Substitutions in a minibinder against a HicB family antitoxin

The target is a type II toxin-antitoxin system HicB family antitoxin from Lactobacillus helveticus: MILYFEKFHKNSDNQYEVSFPDLEPYAATYGDTLEEAIQSAHDSLTGYLLTEEDFHEEVPTPTDDPEKFKLKEPNFLVPVQVDLQLEREKEENKLVKKKL

The starting binder has 93 residues: MEELLKQIKKAMKDLEDLGFEVLITKEQFNQLKTAKDLKDFLKQLKSSYRMIDEMYDDGMKIPLGFTMPVNVKLESGETLNIPLKKVGESKYQ

The predicted pose of the binder on its target:
């Protein structure tokens, strides 16, 4: 399990823009609803971490104290936790039918 | 360098199979000057593929025109913002 904080910004079109301050500029995404943005953020973080692992890259150490980000209202933080081993296993099961 | 370019072309085609087009300009592509820049671009293409594949597996409806960034931090220090846009349907349901 690995956890990064994501930052949400609701734009003028009422969409949720998502960034990961510890990973900037990577893993950014968005969603039309909060639920979609949360799910999209998990998918984005998963894709980022699996890819860095495939390339044997080190990832930034997660910031463990959300107050260190010094957010301005109305931006807010949500923790995102990924079970990278589980996500790897799910991907391997899918690759049976195609080669990447 | 030739192997990285081959892998980039394949990664871009793989995204097209998911219904997404990588909208990189000639100017942006020319800014990928080093093997590290190309490797980082390839990594971001593969990361985006995984994200979109998971979004489909989660049952998310992704409307035509949906755009997300493929960001590449160059060795020069500049960050490229390359749009990845849904232009068609996935071949895989």
């Amino acid at each position: 399990m690995i956890l990064y904080f994501e930052k949400f910004h609701k734009n003028s079109d009422n969409q949720y823009e998502v960034s990961f301050p510890d990973l900037e500029p990577y893993a950014a995404t968005y969603g039309d609803t909060l639920e979609e943005a949360i799910q999209s953020a998990h998918d984005s973080l998963t894709g980022y971490l699996l890819t860095e692992e495939d390339f044997h890259e080190e990832v930034p150490t997660p910031t463990d104290d959300p107050e260190k980000f010094k957010l301005k209202e109305p931006n807010f933080l949500v923790p995102v936790q990924v079970d990278l081993q589980l996500e790897r296993e799910k991907e391997e099961n899918k690759l049976v039918k195609k080669k990447l | 360098m030739e192997e990285l370019l081959k892998q980039i072309k394949k990664a871009m085609k793989d995204l097209e199979d998911l219904g997404f087009e990588v909208l990189i300009t000639k100017e942006q592509f020319n800014q990928l000057k080093t093997a590290k820049d190309l490797k980082d671009f390839l990594k971001q293409l593969k990361s985006s593929y995984r994200m979109i594949d998971e979004m489909y597996d989660d049952g998310m409806k992704i409307p035509l025109g949906f755009t997300m960034p493929v960001n590449v931090k160059l060795e020069s220090g500049e960050t490229l913002n390359i749009p990845l846009k849904k232009v068609g349907e996935s071949k895989y349901q």

The site centres on a helical stretch of the target from Glu36 to Phe55, rich in acidic residues and followed by Glu57. It also takes in target Pro25, Tyr26 and Tyr30, and the charged Glu91 and Lys94. The binder meets it mainly with helix 3 and strand 2. All structures and outcomes here are computed, not measured in an assay.

1. If the K43I variant were built, would it bind better than the starting design? Probably not; it is predicted to fall far short. Binder Lys43, on helix 3, lies against target Thr51 and Phe55 and forms salt bridges with Glu52 and Glu57. With isoleucine, the binder cannot be placed reliably on the target, plausibly because a short, uncharged side chain cannot pair with either carboxylate.

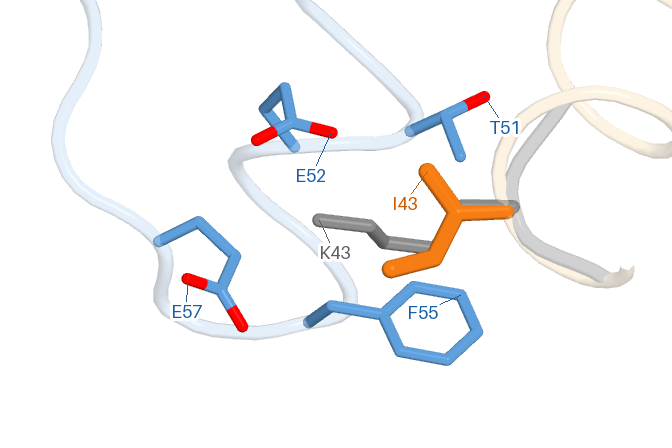
K43I laid onto the earlier design's pose, with the old side chain gray, the new one orange, and target Thr51, Glu52, Phe55 and Glu57 blue. Here and below, any dashes link polar atoms that lie close in one sampled model; the text follows the consensus of the predictions, so the two can differ.

2. Does M68F enhance affinity, reduce it or make no difference? It is predicted to enhance it greatly. On binder strand 2, Met68 has no lasting contact, while phenylalanine grazes target Thr29 and Tyr30. Binder Met55 and Pro69 also reach target Ser40 and Ala28 respectively, although binder Ser47 loses a backbone hydrogen bond to target Thr51. The rigid ring may help seat the strand, since its own contacts seem too light to explain the gain. This variant becomes the current lead.

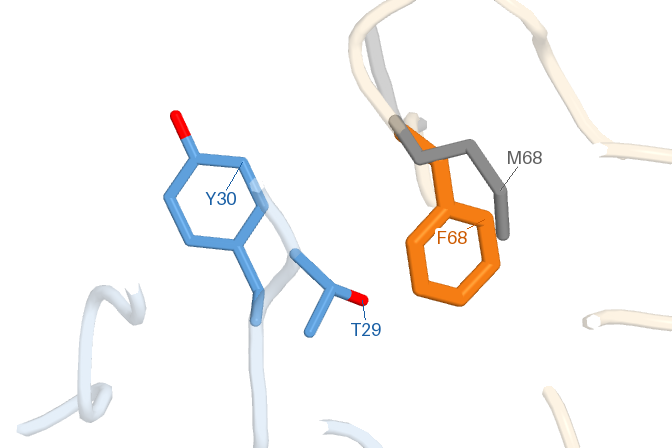
M68F beside target Thr29 and Tyr30.

3. Should K43H leave binding intact, or change it? The prediction is a large change for the worse. The lysine's salt bridges to target Glu52 and Glu57 give way to a complex with no dependable arrangement. Histidine is polar but shorter and mostly uncharged, which suggests that polarity alone is not enough here.

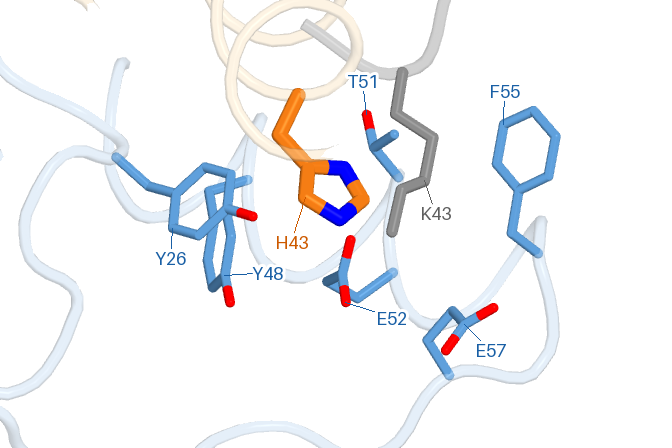
K43H with target Tyr26, Tyr48, Thr51, Glu52, Phe55 and Glu57.

4. Would a variant with L42M and K46T beat the current lead? Probably not; they are predicted to be about even. On binder helix 3, methionine at 42 rests on target Phe55 as leucine does, and threonine at 46 trades target Phe55 for Thr51. Binder Lys43 loses its packing against target Glu52. The changes seem to redistribute contact without adding much, and neither is kept.

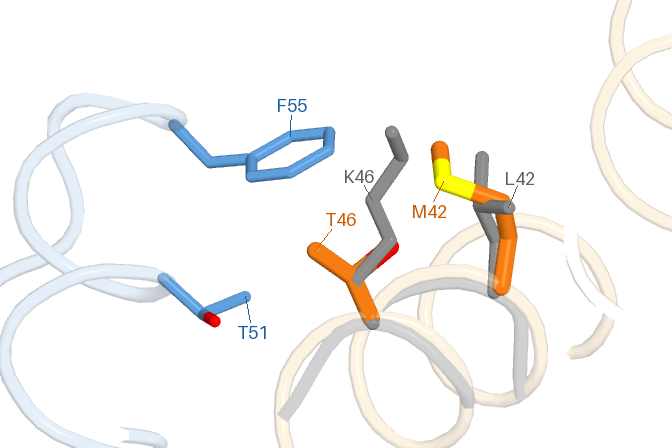
L42M and K46T near target Thr51 and Phe55.

5. How should E54G with F68Y be classed: enhancing, reducing or neutral? Enhancing, in terms of predicted affinity. Binder Glu54, on helix 3, presses on target Asp43 and sits near Glu87, an acid among acids. Glycine removes that charge and only brushes Asp43, which gains a backbone hydrogen bond from binder Met55. Binder Tyr68 settles more fully on target Thr29 and Tyr30. Less repulsion or closer packing could be responsible, and both substitutions pass into the current lead.

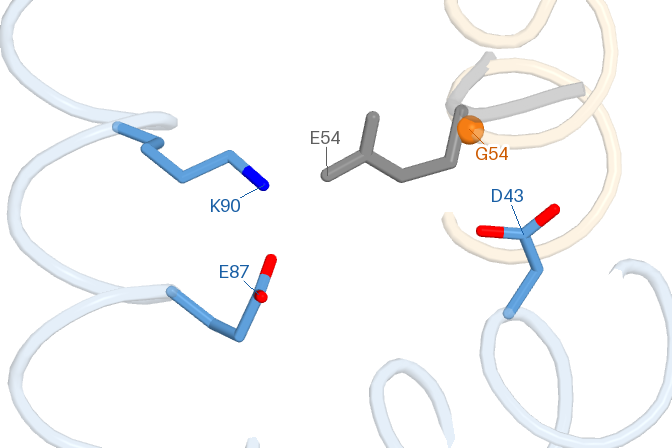
E54G with target Asp43, Glu87 and Lys90.

6. Would K43R with M51E alter binding? Yes, it is expected to weaken. Binder Arg43 keeps the salt bridge to target Glu52 but not to Glu57, which also loses its bridge to binder Lys39. On helix 3, binder Glu51 gains a hydrogen bond to target Thr29, but puts a negative charge where methionine lies against target Asp43 and Ser44. Either the lost pairing or the added repulsion could account for the decline.

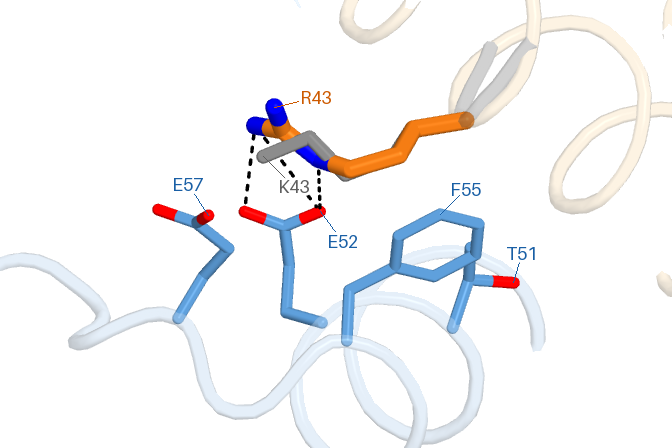
K43R with target Thr51, Glu52, Phe55 and Glu57.

7. Built together, would K39F, Q44M, M51L and N71Y outdo the current lead? Probably not; modelled binding is far weaker. Binder Phe39 still touches target Phe55 but cannot form the salt bridge to Glu57. Binder Tyr71, on strand 2, stays against target Pro25 without asparagine's hydrogen bond to its backbone. Binder Met44 and Leu51 keep their predecessors' partners, while Met55 loses packing on target Ser40 and Asp43. Giving up polar bonds may be costly, though no single substitution can be blamed.

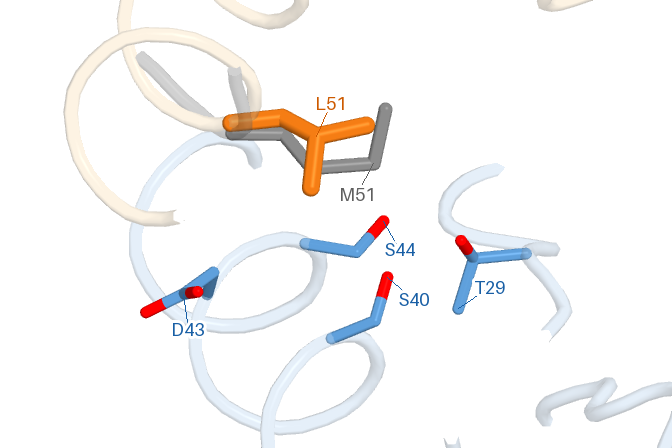
M51L with target Thr29, Ser40, Asp43 and Ser44.

8. Is D58S affinity-enhancing, affinity-reducing or neutral? Affinity-reducing, by prediction. Binder Asp58, on helix 3, sits near the like-charged target Asp43, and serine removes that charge and touches target Gln39. This looks like a favorable exchange, so the contacts do not explain the loss.

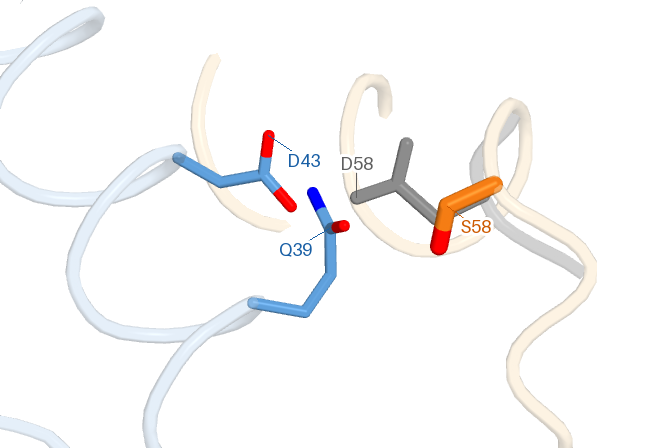
D58S beside target Gln39 and Asp43.

9. Should binding hold steady or shift with K43R, Q44M, D53M and G54N? It is predicted to shift sharply for the worse. All four lie on binder helix 3. Arg43 again bridges only to target Glu52, and binder Met53 gives up aspartate's salt bridge to target Lys94. Binder Met44 adds contact with target Tyr48, and binder Asn54 hydrogen-bonds to the backbone of target Asp43, but these gains apparently cannot offset the lost charge pairs.

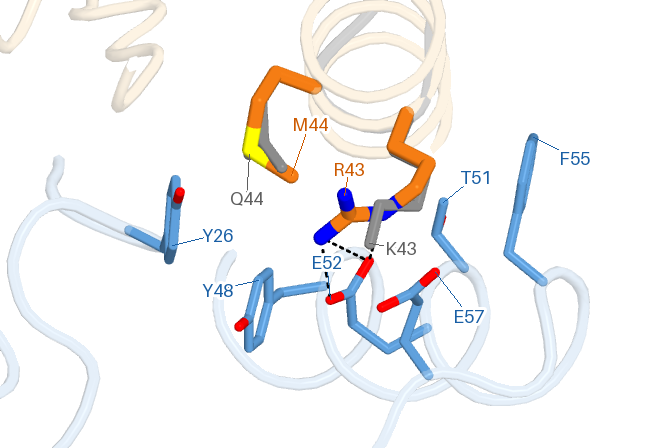
K43R and Q44M with target Tyr26, Tyr48, Thr51, Glu52, Phe55 and Glu57.

10. Would a variant carrying K46I, F66S, P69Y and T79V bind better than the current lead? Most likely yes, according to the prediction. Binder Ile46 covers target Thr51 as well as Phe55, a good fit for a branched hydrophobic side chain. Binder strand 2 sheds contact: Ser66 only skims target Tyr30, and binder Tyr69 loses proline's hold on target Ala28 and Tyr30. On strand 3, binder Val79 stays against target Pro25. The individual contributions cannot be separated, and all four enter the current lead.

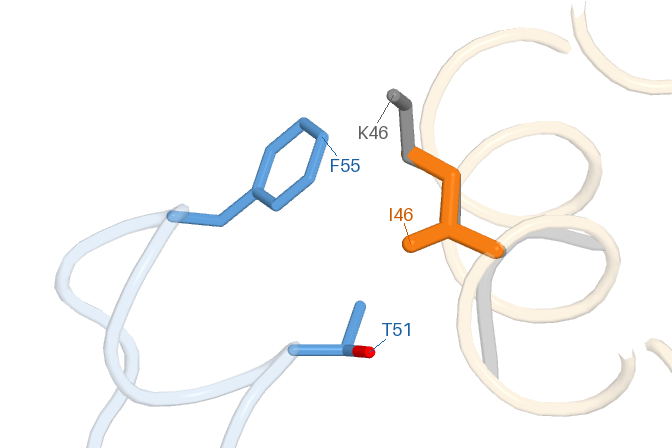
K46I beside target Thr51 and Phe55.

11. Do Y49F and D57Q together raise affinity, lower it or do neither? Neither, as computed. Binder position 49 loses a faint contact with target Lys98. Binder Gln57 lies against target Lys94 without aspartate's salt bridge, a loss perhaps tolerated because binder Asp53 still pairs with that lysine. These helix 3 substitutions are not kept.

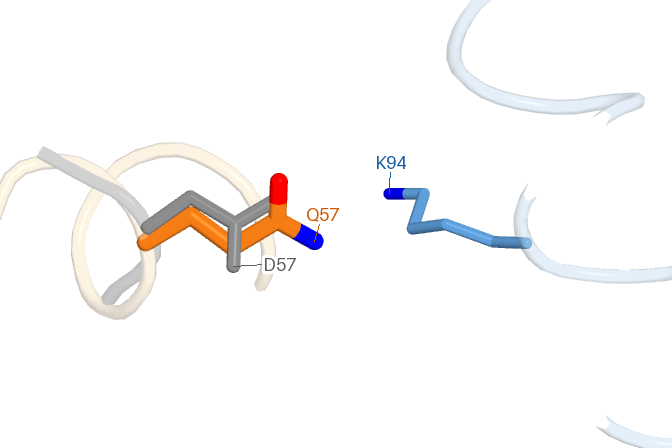
D57Q beside target Lys94.

12. Would K43Y, R50E, M60R and Y68W leave binding as it is? No; it is predicted to be far worse, with no trustworthy placement of the binder. In the current lead, binder Arg50 on helix 3 hydrogen-bonds to target Thr51 and bridges to Asp54 and Glu91, while binder loop residue Met60 touches target Glu36 and binder Tyr68 touches target Tyr30. Reversing the charge at 50 while removing Lys43 probably suits this acidic surface badly, although the other two substitutions may contribute.

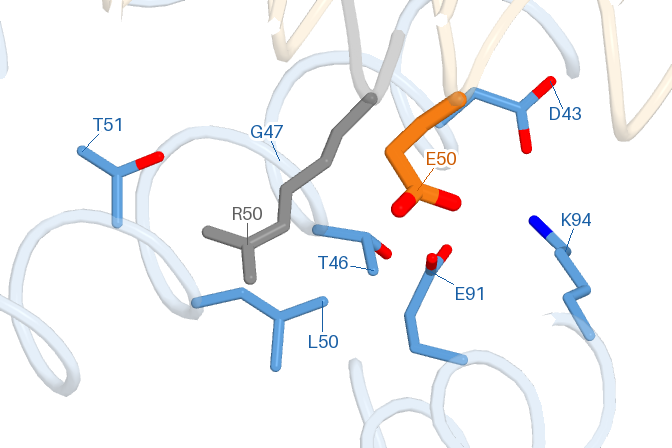
R50E with target residues including Asp43, Thr51, Glu91 and Lys94.

13. If Y68F were made alone, would it beat the current lead? Probably not; their predicted binding is about level. Either ring rests on target Tyr30, so the hydroxyl seems dispensable. This hints that E54G drives the gain in variant 5, though the neighboring strand residues now differ. Binder Tyr68 stays.

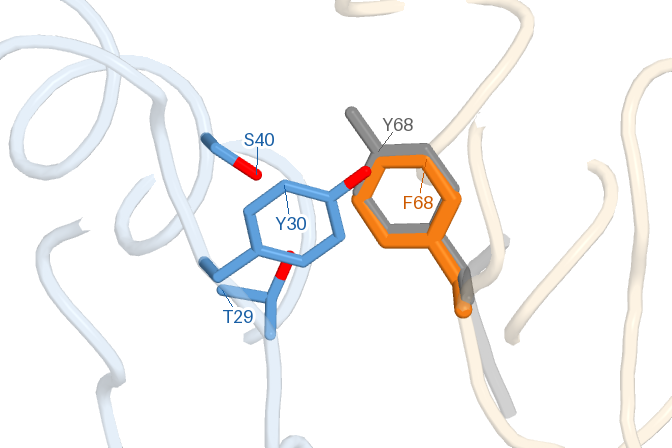
Y68F with target Thr29, Tyr30 and Ser40.

14. Where does K10E belong: enhancing, reducing or neutral? Its computed effect on affinity is neutral. Position 10 is on binder helix 1, and neither side chain keeps contact with the target, which probably explains why reversing the charge matters so little. The current lead is unchanged.

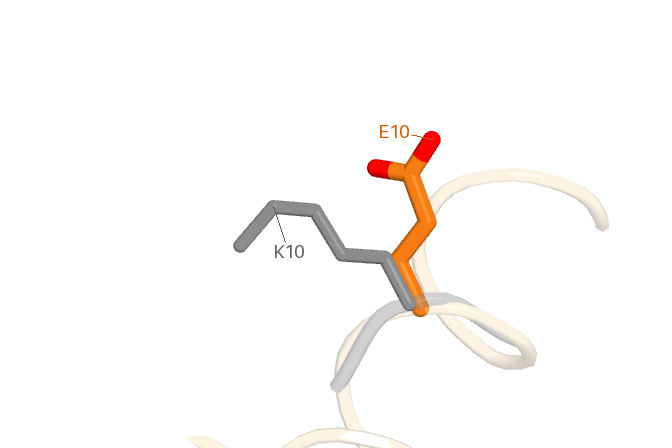
K10E, with no target residue close enough to be drawn.

15. Should G54K preserve binding or change it? It is expected to preserve it. Where glycine hardly meets target Asp43, binder Lys54 lies against target Asp43 and Thr46 and bridges to Glu87 and Glu91. Elsewhere, binder Lys73 loses its backbone hydrogen bond to target Tyr26. That loss, or the cost of stripping water from the charges, may cancel the benefit. Glycine is retained.

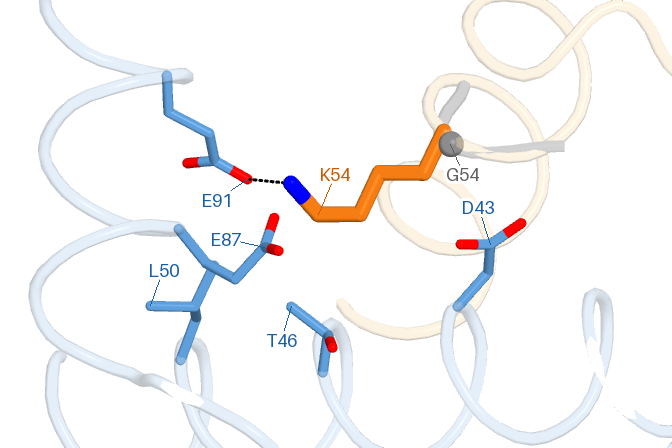
G54K with target Asp43, Thr46, Leu50, Glu87 and Glu91.

16. Would an S47Q variant hold the target better than the current lead? Probably not; they are modelled as about equal. Binder Ser47, on helix 3, hydrogen-bonds to the backbone of target Tyr48. The longer glutamine bonds to target Ser44 instead and lies against Gly47 and Tyr48, while binder Lys73 again loses its bond to target Tyr26. This looks like an even trade, and serine stays.

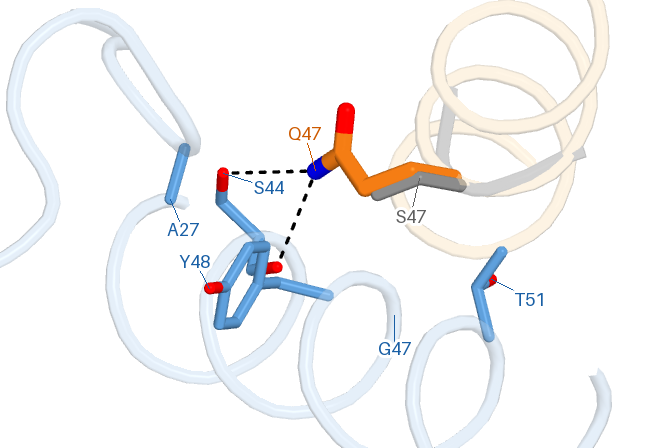
S47Q with target Ala27, Ser44, Gly47, Tyr48 and Thr51.

The best design overall is variant 10, which is predicted to bind far better than the start and has a confidently modelled interface. It carries K46I, E54G, F66S, M68Y, P69Y and T79V: MEELLKQIKKAMKDLEDLGFEVLITKEQFNQLKTAKDLKDFLKQLISSYRMIDGMYDDGMKIPLGSTYYVNVKLESGEVLNIPLKKVGESKYQ

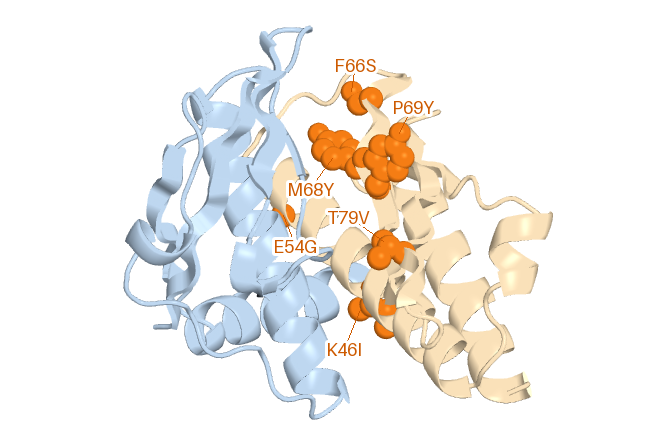
The whole final complex, with the target pale blue, the binder pale orange and the side chains that differ from the start as orange spheres.

What does this target want from a binder? The predictions favor a helix that brings positive charge to its acidic residues. The clearest case is binder Lys43, paired with target Glu52 and Glu57. Binder Lys39, Arg50 and Asp53 form further salt bridges and Asn71 a hydrogen bond, though the evidence for them comes only from combined substitutions. The predictions also favor phenylalanine or tyrosine at binder position 68, against target Tyr30. Less certainly, they favor binder Ile46 against target Thr51 and Phe55, and glycine or lysine over glutamate at binder position 54.

On the binder, they argue against replacing Lys43 or changing Asp58 to serine and, more tentatively, against acids at 50 and 51. Extra contacts, such as those of binder Lys54 or Gln47, do not by themselves raise predicted affinity.